A nanobody against a Helicobacter transcriptional terminator

The target is a nucleic acid binding transcriptional terminator from Helicobacter, possibly a single domain of it. The site combines a helix near the C terminus, the lysine-rich tail after it, and a neighboring strand and loop.

Target sequence: MKKEKSVIVRFYSAKSIRMCITCKNRFLQSKLIRFKAGETKLSPYNGIGRSFYICNECLIKPKTVNHIKKYIKHNEDIKEQLKEITQIWQVSKK

Starting nanobody: QVQLQESGGGLVQAGGSLRLSCAASGSNIRNGFMGWYRQAPGKQREFVAISYDGGARYAGSVKGRFTISRDNAKNTVYLQMNSLEPEDTAVYYCNVWDNGDKYWGQGTQVTVSA

In silico complex, binder last:
Amino acid sequence: MKKEKSVIVRFYSAKSIRMCITCKNRFLQSKLIRFKAGETKLSPYNGIGRSFYICNECLIKPKTVNHIKKYIKHNEDIKEQLKEITQIWQVSKK
Amino acid sequence: QVQLQESGGGLVQAGGSLRLSCAASGSNIRNGFMGWYRQAPGKQREFVAISYDGGARYAGSVKGRFTISRDNAKNTVYLQMNSLEPEDTAVYYCNVWDNGDKYWGQGTQVTVSA
Repeated sequence: MKKEKSVIVRFYSAKSIRMCITCKNRFLQSKLIRFKAGETKLSPYNGIGRSFYICNECLIKPKTVNHIKKYIKHNEDIKEQLKEITQIWQVSKK
Repeated sequence: QVQLQESGGGLVQAGGSLRLSCAASGSNIRNGFMGWYRQAPGKQREFVAISYDGGARYAGSVKGRFTISRDNAKNTVYLQMNSLEPEDTAVYYCNVWDNGDKYWGQGTQVTVSA
């Protein structure tokens, strides 16, 4: 049972191509983790406002923290915040 | 301030079904991560499922048996649990992310008897 049909109007964004902020490679949006931009803490995207994307391989790269700093206003604990989100994403399956 | 109220737990025989609910109130909740974790006696809390803007993800041990859904108008997330097994016995916790902060419910007990 799938919930893709409950978001059919948003179906176009699921087929969109986006760029990982770290490696700059292009991926289907569904292959990327989406984060909310402009906040004081790193957070998963919540459906509102600007966002940025990171691919699975770049989540664990040390340099990714530096790229995230361009999108987050207060970045004291980006490394720990990214680790937590990465753990959820990598242990979960569609 | 976000408050989470879980319901729907209980005792069920193996093979049965339960539906958990988690209603969020207080602050405005967005379409971020809302989900479920569980903790069995003597074990660490483990991930079960999340709903997010764009879909849902599941732990491998529950995929195909559990379905997460969300009603944004009611700020509520649901967990439909089918084909329950004794190994699913745990306290189930609702979890919500709001602008980088994480909130937890008090938990609801699910007990699956053989």

Both chains are numbered sequentially, without an antibody numbering scheme. Nothing here was measured: every structure and outcome is a computed prediction. Each step mutates the best design so far, called the parent.

Step 1 is R57I+Y58F in CDR2. R57 lies against target W89, S92, K93 and K94, hydrogen bonding to the first two, while Y58 pairs its backbone with target K93. Predicted binding is far weaker than the parent's, and no reliable pose emerges. Isoleucine cannot make arginine's side-chain hydrogen bonds, though this step cannot separate the two mutations.

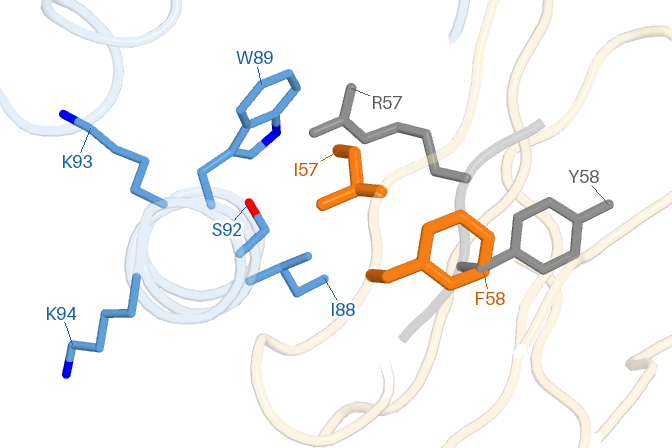
R57I+Y58F near target W89, S92, K93 and K94, with old side chains in gray, new ones in orange and target residues in blue. Throughout, dashed lines are the polar contacts of just the one model drawn; the discussion ignores those that don't recur across predictions.

Step 2 is Y58I, at the residue that bonds backbone to backbone with target K93. The modelled association is disfavored relative to the parent, and the placement is uncertain. Isoleucine could still make that bond, so the contacts leave the loss unexplained.

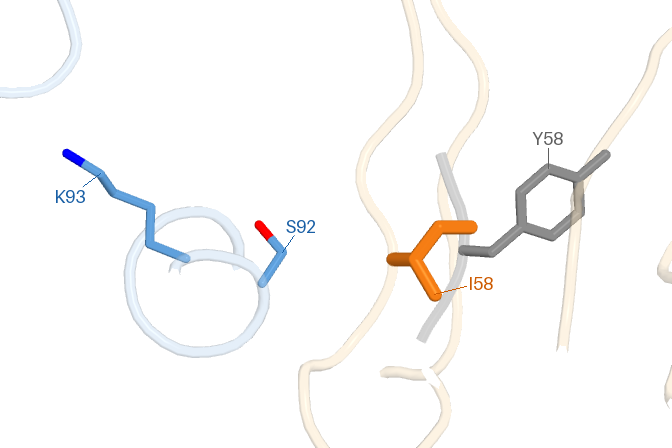
Y58I beside target S92 and K93.

Step 3, R57Y, replaces the arginine running along target W89 and the tail. The predicted result is a large loss, with no dependable pose. A rigid ring probably cannot reproduce the hydrogen bonds of a flexible arginine.

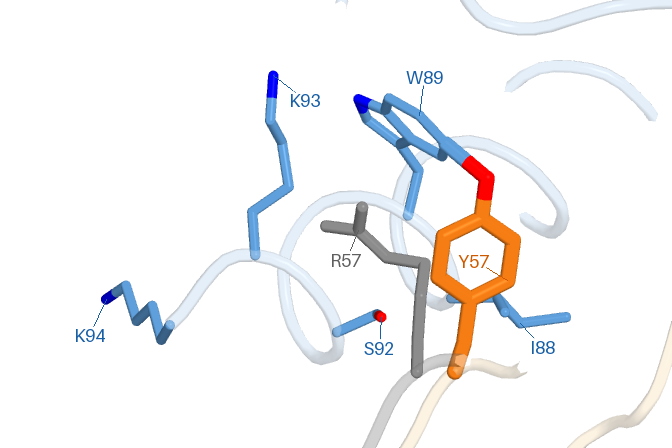
R57Y with target W89, S92, K93 and K94.

Step 4 is R30H+W97G. In CDR1, R30 rests on target N46 and I48; in CDR3, W97 covers target P44, E84, I85 and I88. The pair is predicted to be very harmful, and the complex is poorly defined. Stripping an indole from a largely hydrophobic patch is the likelier cause, but R30H may contribute.

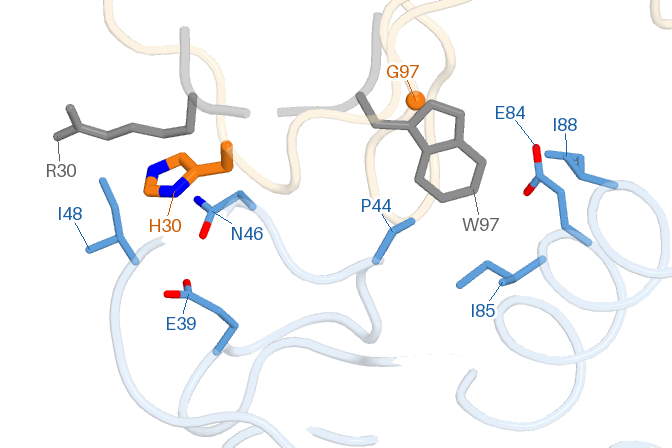
R30H+W97G laid onto the parent's pose, with target P44, N46, I48, I85 and I88.

Step 5, R57H, puts an imidazole where arginine hydrogen bonds to target W89 and S92. Predicted binding is weaker than the parent's, without a convincing pose. The loss is smaller than with tyrosine, but histidine presumably lacks the reach for those bonds.

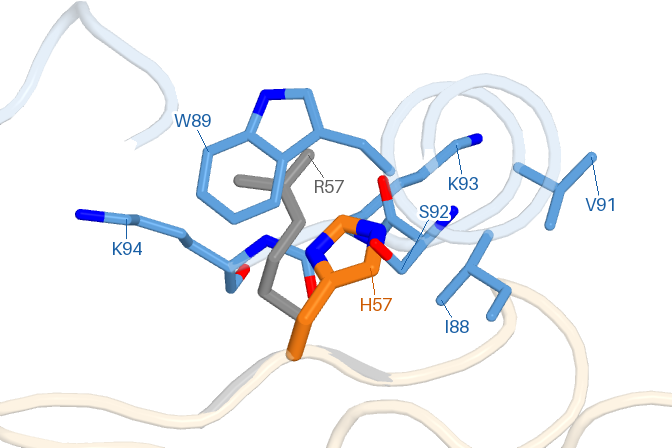
R57H laid onto the parent's pose, near target W89, S92 and K94.

Step 6 is K102E, at a CDR3 lysine that forms a salt bridge with target E84. Association is strongly disfavored in the model, which settles on no clear arrangement. The charge reversal probably turns an attraction into a repulsion.

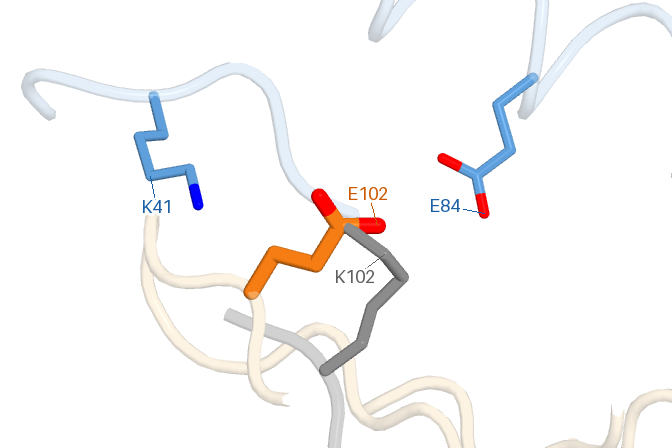
K102E with target K41 and E84.

Step 7, R57Q, offers an amide in place of the guanidinium that meets target W89 and S92. The prediction is a large loss, again without a trustworthy pose. Aromatic and polar substitutes have now both fallen short, suggesting that the site needs arginine's length and multiple hydrogen bond donors together.

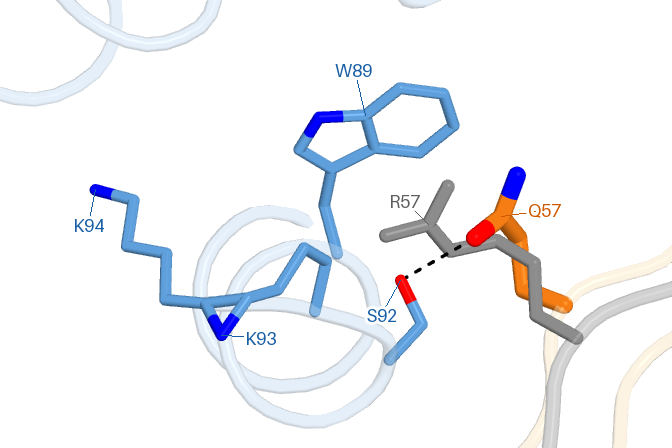
R57Q alongside target W89, S92, K93 and K94.

Step 8 is G32Q+D101W. G32 in CDR1 grazes target Y45 and N46, and D101 in CDR3 forms a salt bridge with target K41. The combination is predicted to harm binding and leaves the pose unresolved. The missing salt bridge or crowding at the former glycine could each be responsible.

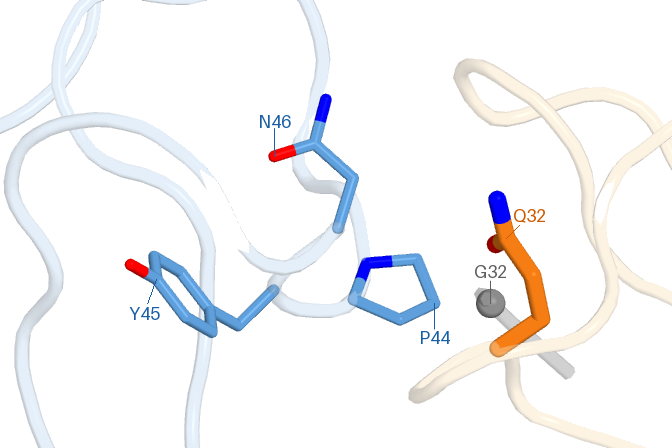
G32Q near target P44, Y45 and N46.

Step 9 is N99Y, at a CDR3 asparagine that only brushes target E39, K41, S43 and N46. Predicted binding is stronger, and this variant becomes the parent. The tyrosine hydrogen bonds to target E39 and packs against E39 and S43, apparently filling space the asparagine left unused. Binder F33 also picks up target I33 and F35, while binder R30 leaves target I48 and binder N31 loses its backbone bond to target N46.

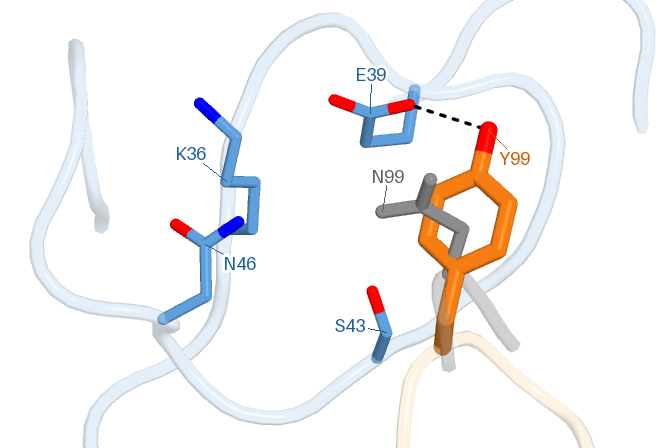
N99Y among target K36, E39, S43 and N46.

Step 10 is G54T+A56T in CDR2. G54 has marginal contact with target S30 and K94, and A56 with target K93 and K94. The modelled association is favored over the parent, so both mutations are carried forward. T54 sits against target S30 and hydrogen bonds to the backbone of target L32, while T56 stays peripheral. Binder N31 also regains a bond to target N46. The contacts point toward position 54, but neither mutation is tested alone.

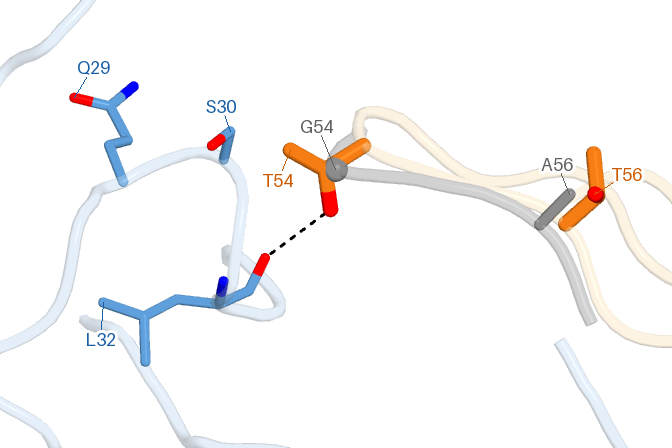
G54T+A56T with target Q29, S30 and L32.

Step 11, Y52N, changes the CDR2 tyrosine that leans on target W89. The computed result is a large loss, with no well-defined complex. A small amide probably cannot replace the broad contact between two aromatic side chains.

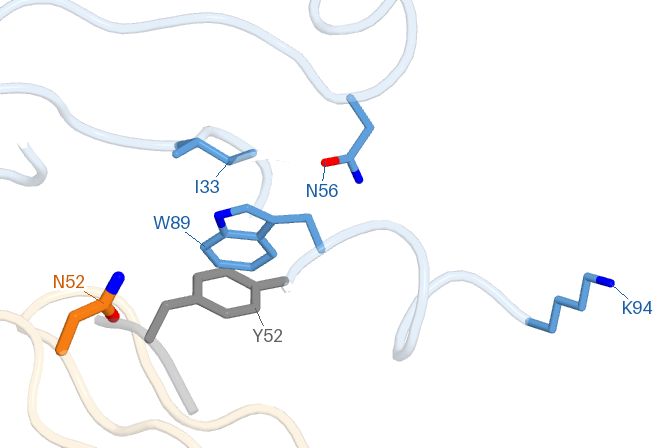
Y52N near target I33, N56 and W89.

Step 12 tries Y58F alone, at the backbone pairing with target K93. It is predicted to be inconsequential, and the parent stays. The pairing survives, so the hydroxyl looks dispensable. This points to R57I as the problem in step 1, although the parent has since changed.

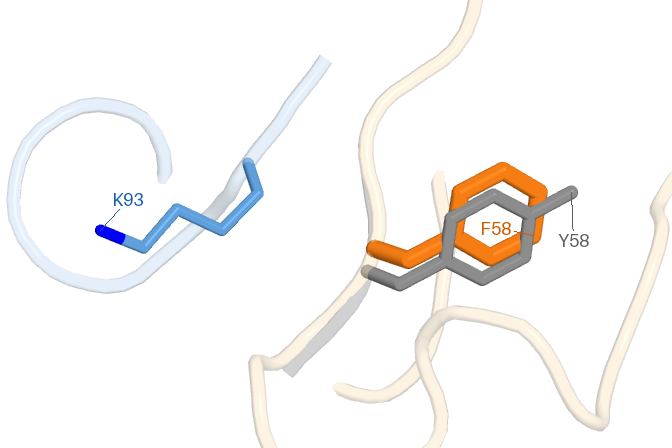
Y58F beside target K93.

Step 13, Y58S, removes the whole ring from that same partner of target K93. Predicted binding is level with the parent, which is kept. The backbone bond persists, so the side chain seems to add little. The earlier loss with isoleucine may reflect its branched shape or the different parent.

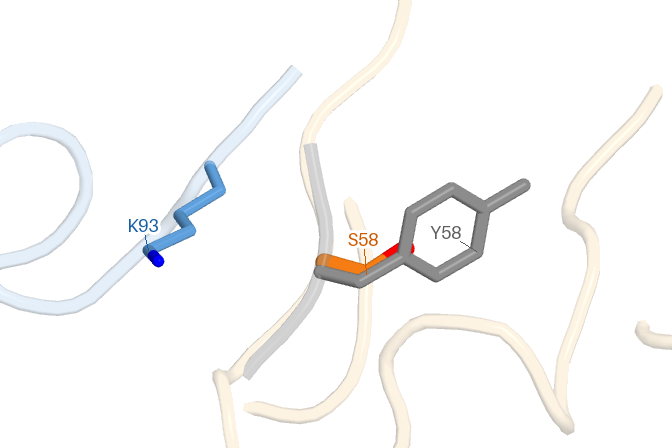
Y58S beside target K93.

Step 14 is Y52Q, a longer amide in place of the ring against target W89. The modelled association is strongly disfavored. Glutamine still touches W89 and hydrogen bonds to the backbone of target R34, but the nanobody shifts, losing contacts with target S30 and N46. Together with Y52N, this suggests that the ring helps seat the binder.

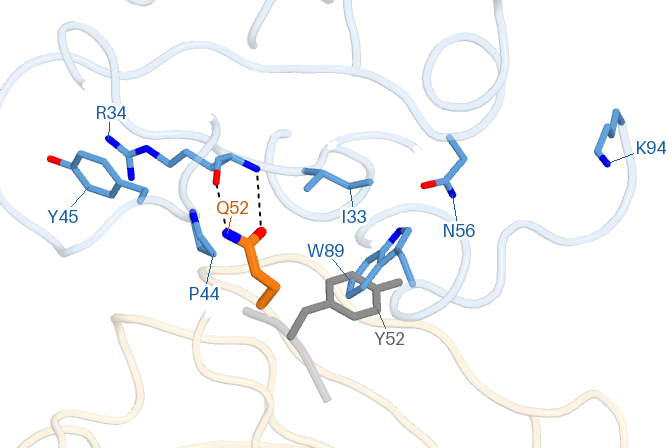
Y52Q with target I33, R34 and W89.

Step 15 is D98V, at a CDR3 aspartate with no consistent target contact. The prediction is a gain, and the variant becomes the parent. Valine itself only skims target S43, but binder Y99 now bonds to S43 through its backbone and binder I50 reaches target W89. The effect is probably indirect, perhaps through the shape of CDR3.

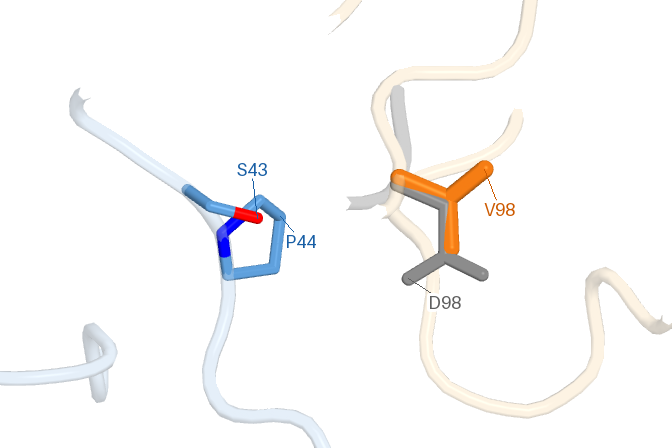
D98V near target S43 and P44.

Step 16, D53N, neutralizes a CDR2 aspartate in light contact with target R34. This is predicted to be very harmful. The asparagine lies loosely by target S30, binder N31 loses target N46, and binder F47 loses target S92. The charge may have helped orient the loop toward R34, but so faint a contact hardly explains so large a loss.

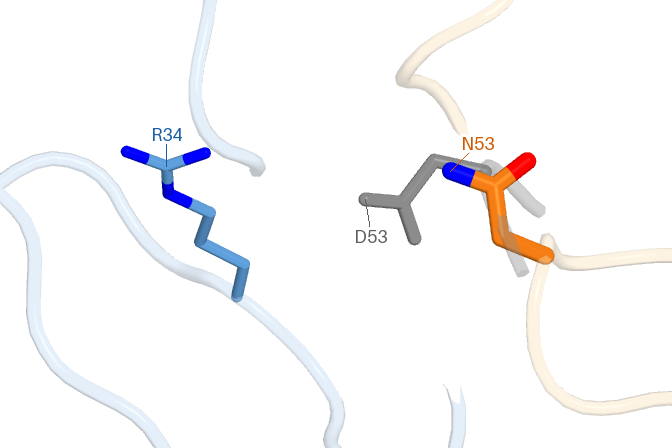
D53N with target R34.

Step 17 is T54S, where threonine contacts target S30 and the backbone of target L32. Predicted binding is on par with the parent, so threonine stays. Serine keeps both interactions, implying that the methyl group contributes little.

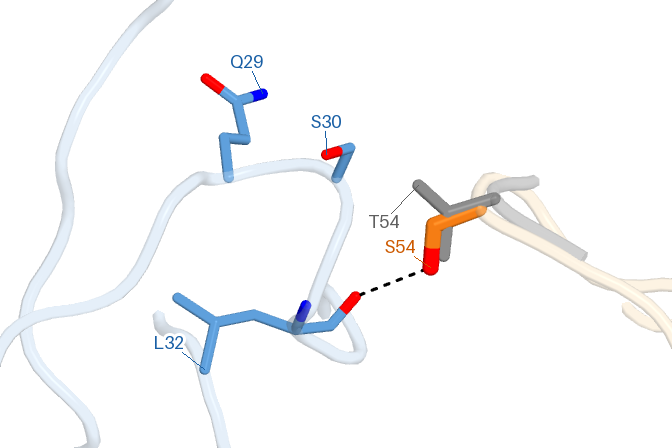
T54S with target Q29, S30 and L32.

Step 18, F33E, changes a CDR1 phenylalanine nestled among target I33, F35, P44 and I85. Association is strongly disfavored in the model, and no credible pose results. Burying a carboxylate among these nonpolar side chains is likely to be costly.

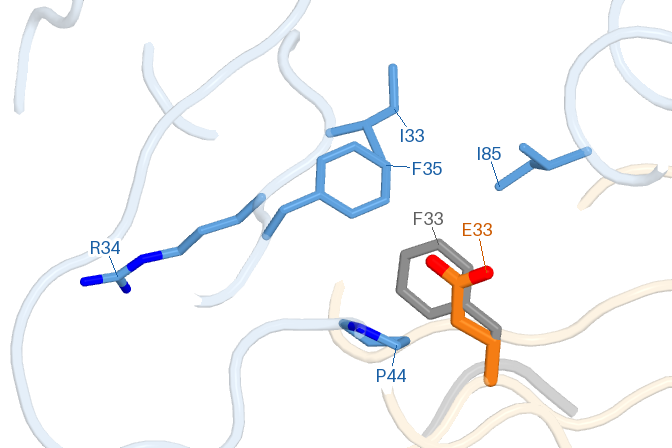
F33E laid onto the parent's pose, among target I33, F35, P44 and I85.

The best design carries G54T+A56T+D98V+N99Y. It has a confidently modelled interface and is predicted to bind far better than the starting nanobody.

Final sequence: QVQLQESGGGLVQAGGSLRLSCAASGSNIRNGFMGWYRQAPGKQREFVAISYDTGTRYAGSVKGRFTISRDNAKNTVYLQMNSLEPEDTAVYYCNVWVYGDKYWGQGTQVTVSA

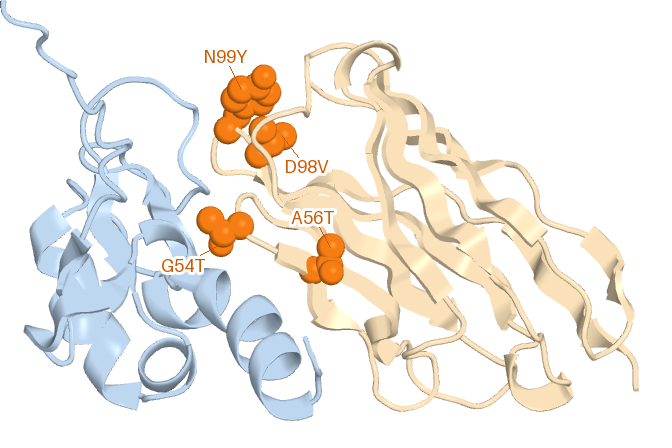
The final complex, with the target in pale blue, the binder in pale orange and side chains that differ from the start as orange spheres.

The predictions favor an aromatic center on the binder: F33 in the target's hydrophobic patch, Y52 against target W89, and probably W97 over target P44 and I85. Around it they favor arginine at binder position 57 along the target's tail, lysine at 102 opposite target E84, and aspartate at 53. Binder D101 pairs with target K41, though it was never changed alone.

The predicted gains come from positions that initially make little contact: tyrosine at binder 99, valine at 98, and the threonine pair at 54 and 56, with serine serving equally at 54. Position 58 works through its backbone and accepts tyrosine, phenylalanine or serine, while isoleucine is disfavored. The changes to avoid are a charge at 33, an amide at 52 or 53, a reversed charge at 102, and any of the tested replacements for R57.